# Mutating a minibinder against a secreted Micrococcaceae protein

Our target was a secreted protein from Micrococcaceae, possibly a single domain of it: MRSGPNPLLPLRAAALTAAGLVLLTGCGSSTAQVEAAEDAANPECAPAMLAMPEQISGQDQRQTSSQGTTAYGDPSAAVVRCGVTPPEPTTDLCTRVNGVDWLIRDLESDNQWQATTYGRDPAFEITFDTTVVPSSTALVDLGSAVSTVPQDSECLSVDEVPQT

We started from this 90-residue minibinder: SEEEYLEELRELLRELLRLIRKKYGEGAQVSIFIDKKGKKITININGNLVVFKNMSDEEIDEKIEKLIEKFPDEELREIFERIKEFLKSN

The two are predicted to dock like this:
């Protein structure tokens, strides 16, 4: 009875599937694809990017594909870009978090916001998923790094008025 | 003294924001942009920008009067008048 089973085919198939699984598990999750900002090569980005926290809201920092950027979480829940064009005064709301002034935009996605520093050159842009990273927590955690770039203008908002 | 000017300007503008919060609640969208020297001030009120830069006393008067008319309140009028006088003296 030798015409029925082919024991060589099962052994060969198992070896190929094991090799294939190893390759697939190794490939896709270590580097976030982020486009560098216009002025990412600004020397003042380097100390700021080195000061970026290792976590935001429990999301671990990960490597990115570009200069002057970092990201948090897999899939990315927060993405930071140093060297965006410093914004002019705008209709976006300004908020101050621990001495850093931010302009906030609700992106057209229901769960994504963008915060851009006001009054710093280079400026920093943060894009984040508010269902994973609360906006106030993100801006608190990034404040020390962003503050390595001096501020030369400011904005005030109604939410910054000190209580008595 | 640039630093004294900026501190007085900030104090006036924070008092304005306090009164707006008091009168219109937490839902009011007001931001104020001050350049480093305090020579350009931009006020965003609910999506409308009012710019104070390189203005004559008459232009300052006109812009402040429009803000007073838009926000008819005695305390707000008082702070707008103080801001007007501050801008005209500097």
């Amino acid at each position: 009875m030798r015409s029925g089973p082919n024991p060589l085919l099962p052994l060969r198939a198992a070896a190929l599937t094991a090799a294939g699984l190893v390759l697939l598990t190794g490939c896709g999750s270590s580097t976030a694809q982020v486009e560098a900002a216009e002025d990412a090569a600004n020397p003042e980005c380097a100390p700021a990017m080195l000061a970026m926290p290792e976590q935001i809201s429990g999301q671990d920092q990960r490597q990115t594909s570009s200069q002057g950027t970092t990201a948090y979480g897999d899939p990315s829940a927060a993405v930071v870009r140093c060297g965006v064009t410093p914004p002019e005064p705008t209709t976006d709301l300004c908020t101050r978090v621990n001495g850093v002034d931010w302009l906030i935009r609700d992106l057209e996605s229901d769960n994504q916001w963008q915060a851009t520093t006001y009054g710093r050159d280079p400026a920093f842009e943060i894009t984040f998923d508010t269902t994973v990273v609360p906006s106030s927590t993100a801006l608190v955690d990034l404040g020390s790094a962003v503050s390595t770039v001096p501020q030369d203008s400011e904005c005030l908002s109604v939410d910054e008025v000190p209580q008595t | 003294s640039e630093e004294e000017y900026l501190e007085e300007l900030r104090e006036l503008l924070r008092e304005l924001l306090r009164l707006i919060r008091k009168k219109y609640g937490e839902g009011a969208q007001v931001s104020i942009f001050i350049d480093k020297k305090g020579k350009k001030i931009t006020i965003n009120i609910n999506g409308n920008l009012v710019v104070f830069k390189n203005m004559s006393d008459e232009e300052i008067d006109e812009k402040i009067e429009k803000l007073i008319e838009k926000f008819p309140d005695e305390e707000l009028r008082e702070i707008f008048e103080r801001i007007k006088e501050f801008l005209k003296s500097n």

The site centered on the target's Asp152 to Asp159, which included a short strand, with Pro89 to Thr91, Leu103 and Tyr118 nearby. The binder paired its first strand with the target's, while its first helix and second strand touched the surrounding surface. Every structure and outcome here was a computed prediction, and none was measured in a lab.

## Trial 1: binder position 14

Tyrosine in place of Arg14 was a probable improvement in predicted binding. This helix arginine had rested on the target's Leu156, close to the like charge of its Arg96. Tyrosine kept Leu156 and reached Pro162. Removing the repulsion plausibly helped, even though the binder's Lys36 lost a backbone hydrogen bond to the target's Asp152. The mutation was carried forward.

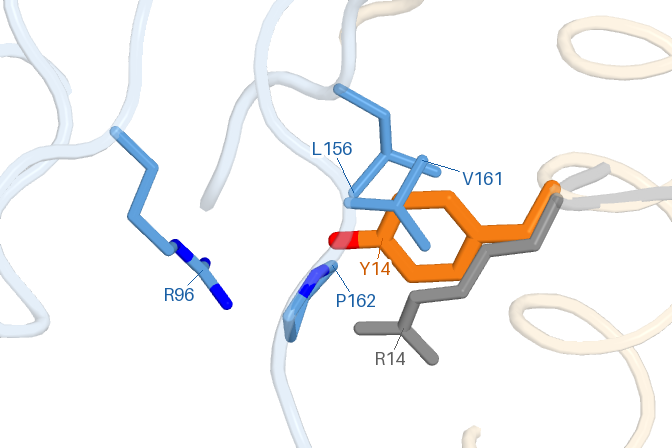
Tyrosine (orange) in place of Arg14 (gray), with the target's Arg96, Leu156, Val161 and Pro162 in blue. Throughout, dashed lines are the polar contacts of just the one model drawn; only those that persist from model to model count as bonds in the text.

## Trial 2: binder position 44

With histidine in place of Asn44, the predicted interaction was disfavored. On the second strand, asparagine had hydrogen-bonded to the backbone of the target's Thr91. Histidine only leaned against that residue, and the binder's Leu49 lost touch with it. In this background, those losses may have outweighed gains elsewhere, including Lys36's restored bond. The running best stood.

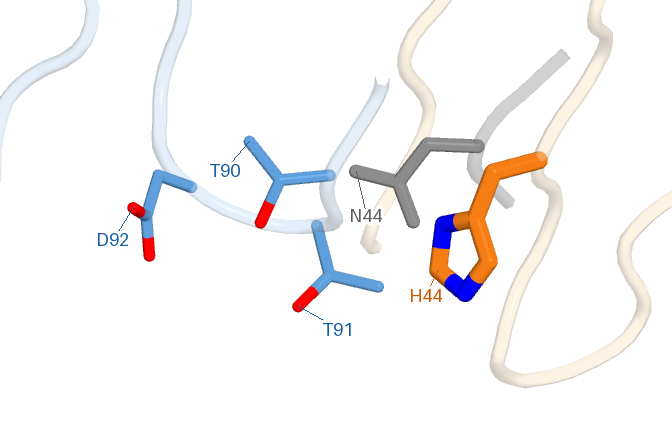
Histidine in place of Asn44, beside the target's Thr90, Thr91 and Asp92.

## Trial 3: binder position 34

When the binder took on leucine in place of Ile34, its predicted engagement was enhanced. Both first-strand residues made a backbone hydrogen bond to the target's Glu154 and packed against Glu154 and Leu156, so the contacts did not explain the gain. This became the running best.

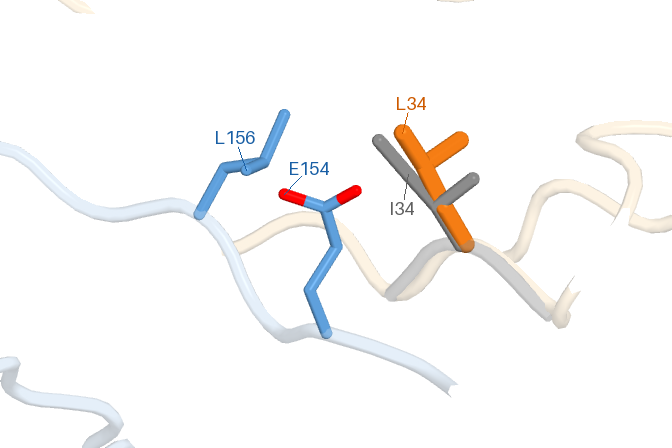
Leucine in place of Ile34, with the target's Glu154 and Leu156.

## Trial 4: binder position 44

Introducing leucine in place of Asn44 severely impaired predicted binding. By now, asparagine touched the target's Thr91 without a hydrogen bond. Leucine touched both Thr90 and Thr91, so extra contact was no guarantee of benefit. Perhaps a purely hydrophobic side chain suited these polar threonines poorly. Asparagine stayed.

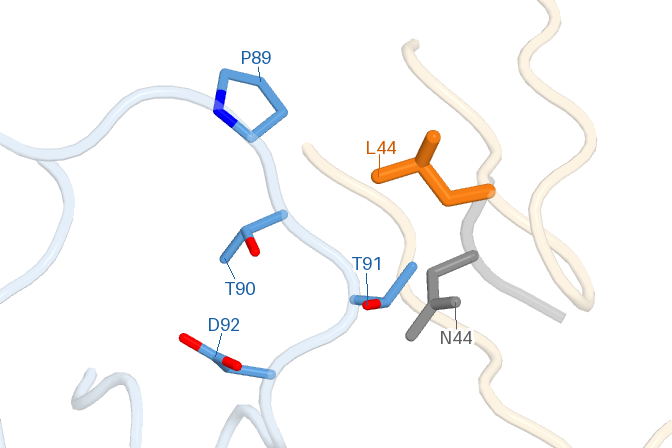
Leucine in place of Asn44, near the target's Pro89, Thr90, Thr91 and Asp92.

## Trial 5: binder position 33

Glutamate in place of Phe33 was a large probable impairment. From the first strand, the ring had nestled among the target's Pro89, Thr90, Leu103, Tyr118 and Cys155. With glutamate, the complex could not be placed with confidence. Losing the ring and bringing charge to a largely hydrophobic patch could both have hurt. Phenylalanine stayed.

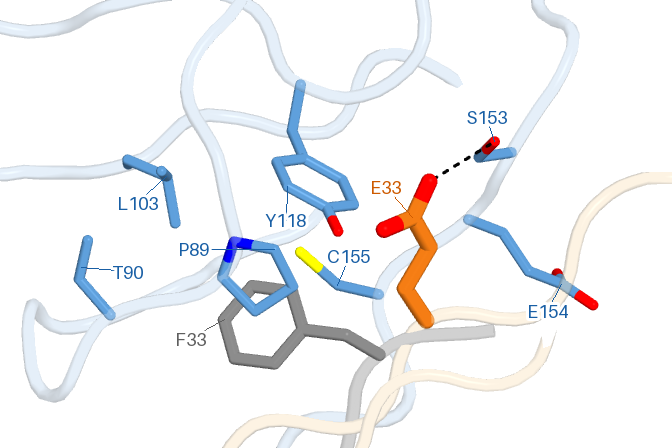
Glutamate in place of Phe33, with target residues including Pro89, Leu103, Tyr118 and Cys155.

## Trial 6: binder position 32

With valine in place of Ile32, the modeled interaction was favored. Isoleucine had made a backbone hydrogen bond to the target's Leu156. Valine kept it and also packed against that leucine. Both side chains suit a strand, but the smaller may have fitted more comfortably. It joined the running best.

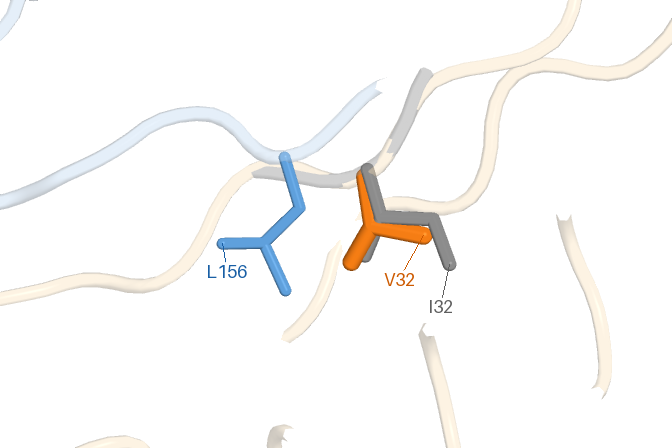
Valine in place of Ile32, beside the target's Leu156.

## Trial 7: binder position 33

Given methionine in place of Phe33, the binder's predicted engagement was badly impaired. The ring's seat among the target's Pro89, Leu103 and Tyr118 again gave way to an uncertain arrangement. Methionine is hydrophobic but flexible, which suggested that the ring's flat, rigid shape mattered. The mutation was dropped.

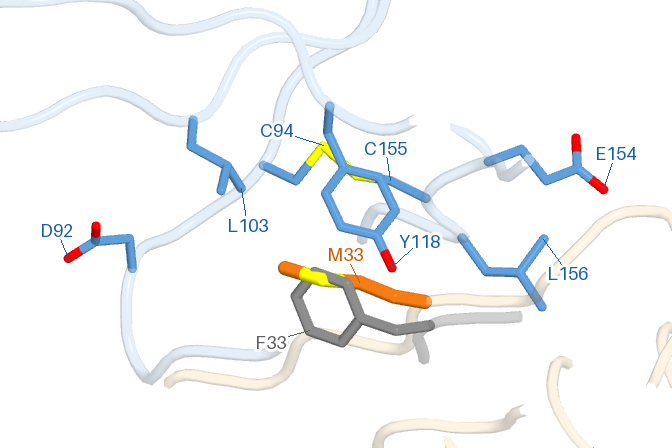
Methionine in place of Phe33, with target residues including Cys94, Leu103, Tyr118 and Cys155.

## Trial 8: binder position 34

Introducing lysine in place of Leu34 weakened predicted binding. The backbone bond to the target's Glu154 survived, but the side-chain packing on Glu154 and Leu156 went. Lysine formed no salt bridge, and the binder's Arg10 lost its own to Glu154. Hydrophobic cover apparently served better here than added charge, and leucine remained.

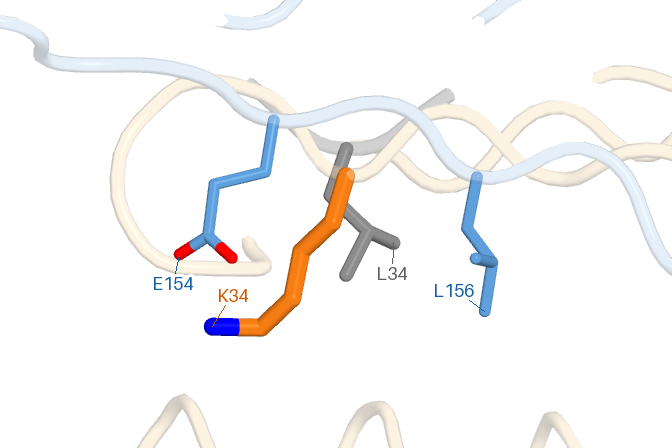
Lysine in place of Leu34, with the target's Glu154 and Leu156.

## Trial 9: binder position 49

Glutamine in place of Leu49 was a large probable impairment. This third-strand leucine had lain against the target's Thr90 and Thr91, whereas glutamine merely grazed Pro89. The binder's Arg10 also lost its salt bridge, and Tyr14 left the target's Leu156, so leucine may have steadied the whole interface. The running best was unchanged.

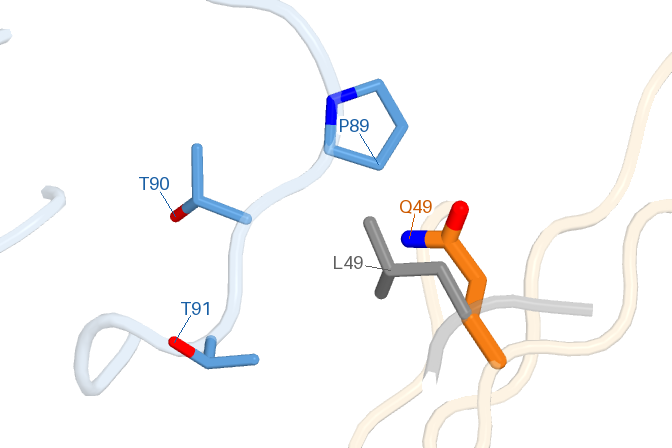
Glutamine in place of Leu49, near the target's Pro89, Thr90 and Thr91.

## Trial 10: binder position 21

With glutamine in place of Arg21, the predicted interaction was disfavored. This helix arginine had packed on the target's Val158 and formed a salt bridge with Asp159. Neutral glutamine kept only the packing, making the lost charge pair the likely cost. Arginine was retained.

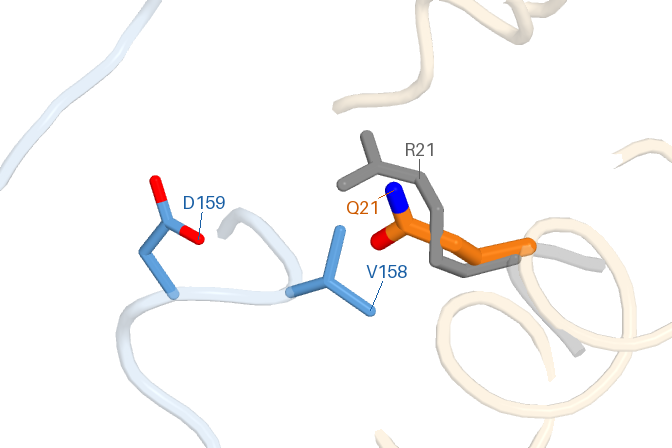
Glutamine in place of Arg21, with the target's Val158 and Asp159.

## Trial 11: binder position 17

When the binder took on glutamate in place of Leu17, its modeled engagement fell sharply. From the helix, leucine had covered the target's Leu156 and Ser157. Glutamate sat against Val158 instead, near the like charge of Asp159, and the binder's Arg10 and Tyr14 changed partners. Lost packing and repulsion probably combined to displace the helix. Leucine stayed.

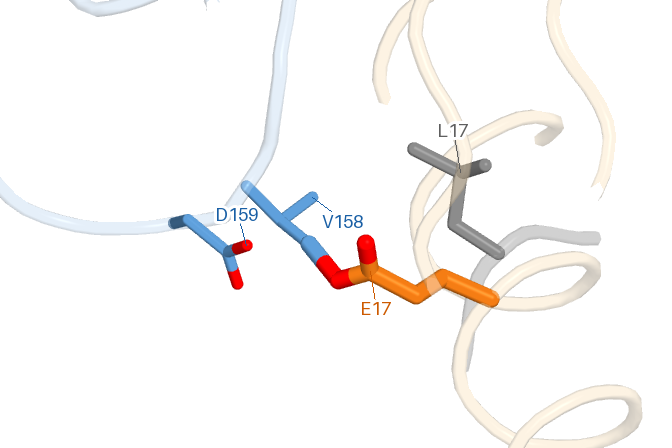
Glutamate in place of Leu17, with the old binder laid onto the new pose, near the target's Val158 and Asp159.

## Trial 12: binder position 21

Introducing isoleucine in place of Arg21 impaired predicted binding. Like glutamine, it kept the target's Val158 but gave up the salt bridge to Asp159, and the binder's Leu49 also left the target's Thr90. A polar and a hydrophobic replacement had both fallen short, pointing to the positive charge. Arginine remained.

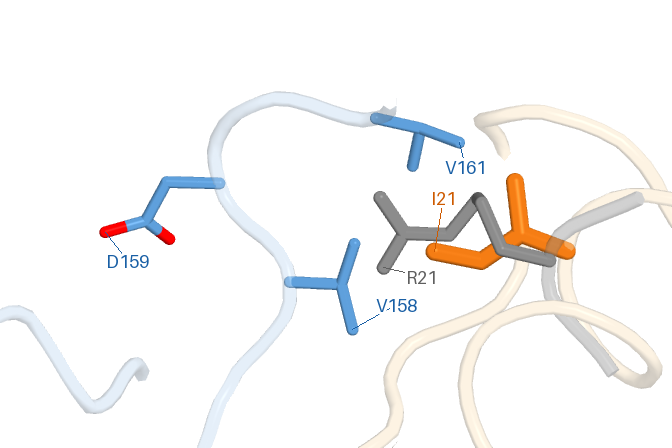
Isoleucine in place of Arg21, with the target's Val158, Asp159 and Val161.

## Trial 13: binder position 44

Threonine in place of Asn44 was a probable impairment. It added the target's Thr90 to the existing Thr91 contact, but the binder's Leu49 moved off both and onto Pro89. Threonine is polar, so polarity alone did not seem sufficient here, and displacing Leu49 may have been costly. The mutation was set aside.

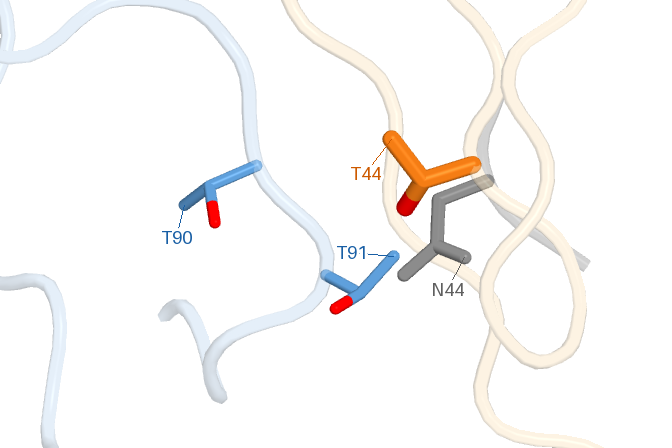
Threonine in place of Asn44, beside the target's Thr90 and Thr91.

## Trial 14: binder position 33

With isoleucine in place of Phe33, the predicted interaction was strongly disfavored. Where the ring had spanned the patch around the target's Leu103 and Tyr118, no reliable binding arrangement emerged. Isoleucine is hydrophobic and favors strands, but presumably lacked the ring's reach and breadth. Phenylalanine was kept.

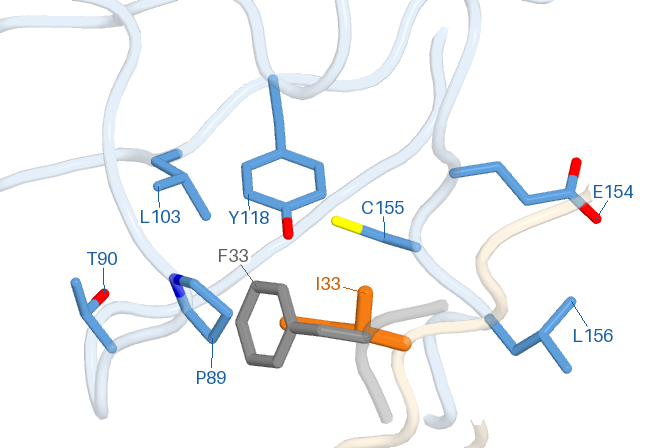
Isoleucine in place of Phe33, with target residues including Pro89, Leu103, Tyr118 and Cys155.

## Trial 15: binder position 44

When this running best took on histidine in place of Asn44, its predicted engagement was enhanced. Both side chains touched the target's Thr91, so the differences lay elsewhere. The binder's Asp35 gained a hydrogen bond to the target's Tyr118 and contact with Ser153, and Arg10 reached Leu156, while Arg21, Lys36 and Leu49 shed some packing.

Why the reversal from trial 2? The binder now carried Val32 and Leu34, and asparagine no longer had a hydrogen bond to lose, which may have tipped the balance. Histidine was carried forward.

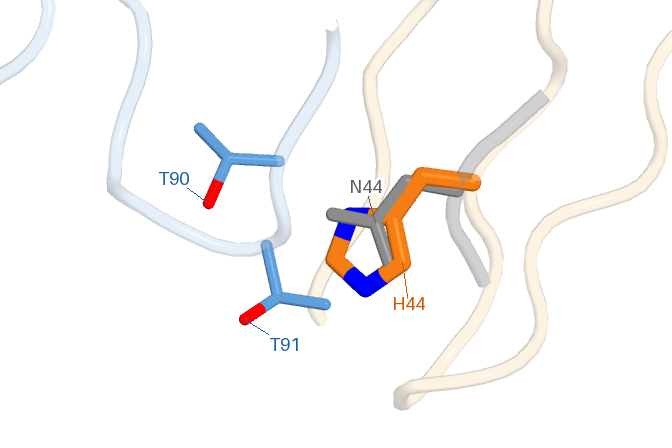
Histidine in place of Asn44, beside the target's Thr90 and Thr91.

## What this target wanted

The best design overall carried Tyr14, Val32, Leu34 and His44, and was predicted, with a confident interface, to bind far better than the start: SEEEYLEELRELLYELLRLIRKKYGEGAQVSVFLDKKGKKITIHINGNLVVFKNMSDEEIDEKIEKLIEKFPDEELREIFERIKEFLKSN

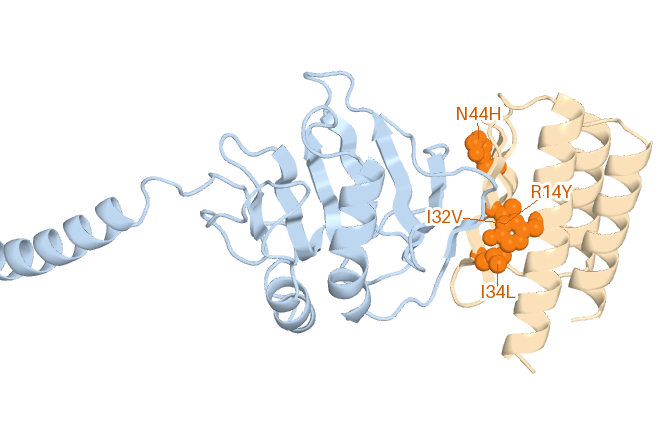
The final complex, with the target pale blue, the binder pale orange and side chains that differ from the start as orange spheres.

The predictions favored a paired strand, with binder positions 32 and 34 bonded to the backbone of the target's Leu156 and Glu154, and carrying valine and leucine. Between them, position 33 wanted its aromatic ring, since none of the replacements tried gave a dependable complex.

On the helix, they favored Tyr14 and Leu17 over the target's Leu156, flanked by Arg10 and Arg21 pairing with its Glu154 and Asp159, although Arg10 was never mutated. Against the target's Thr91, they favored Leu49 and, depending on background, histidine or asparagine at 44.

They argued against charge at binder positions 17, 33 and 34, arginine near the target's Arg96, a neutral residue at 21, glutamine at 49, and leucine or threonine at 44.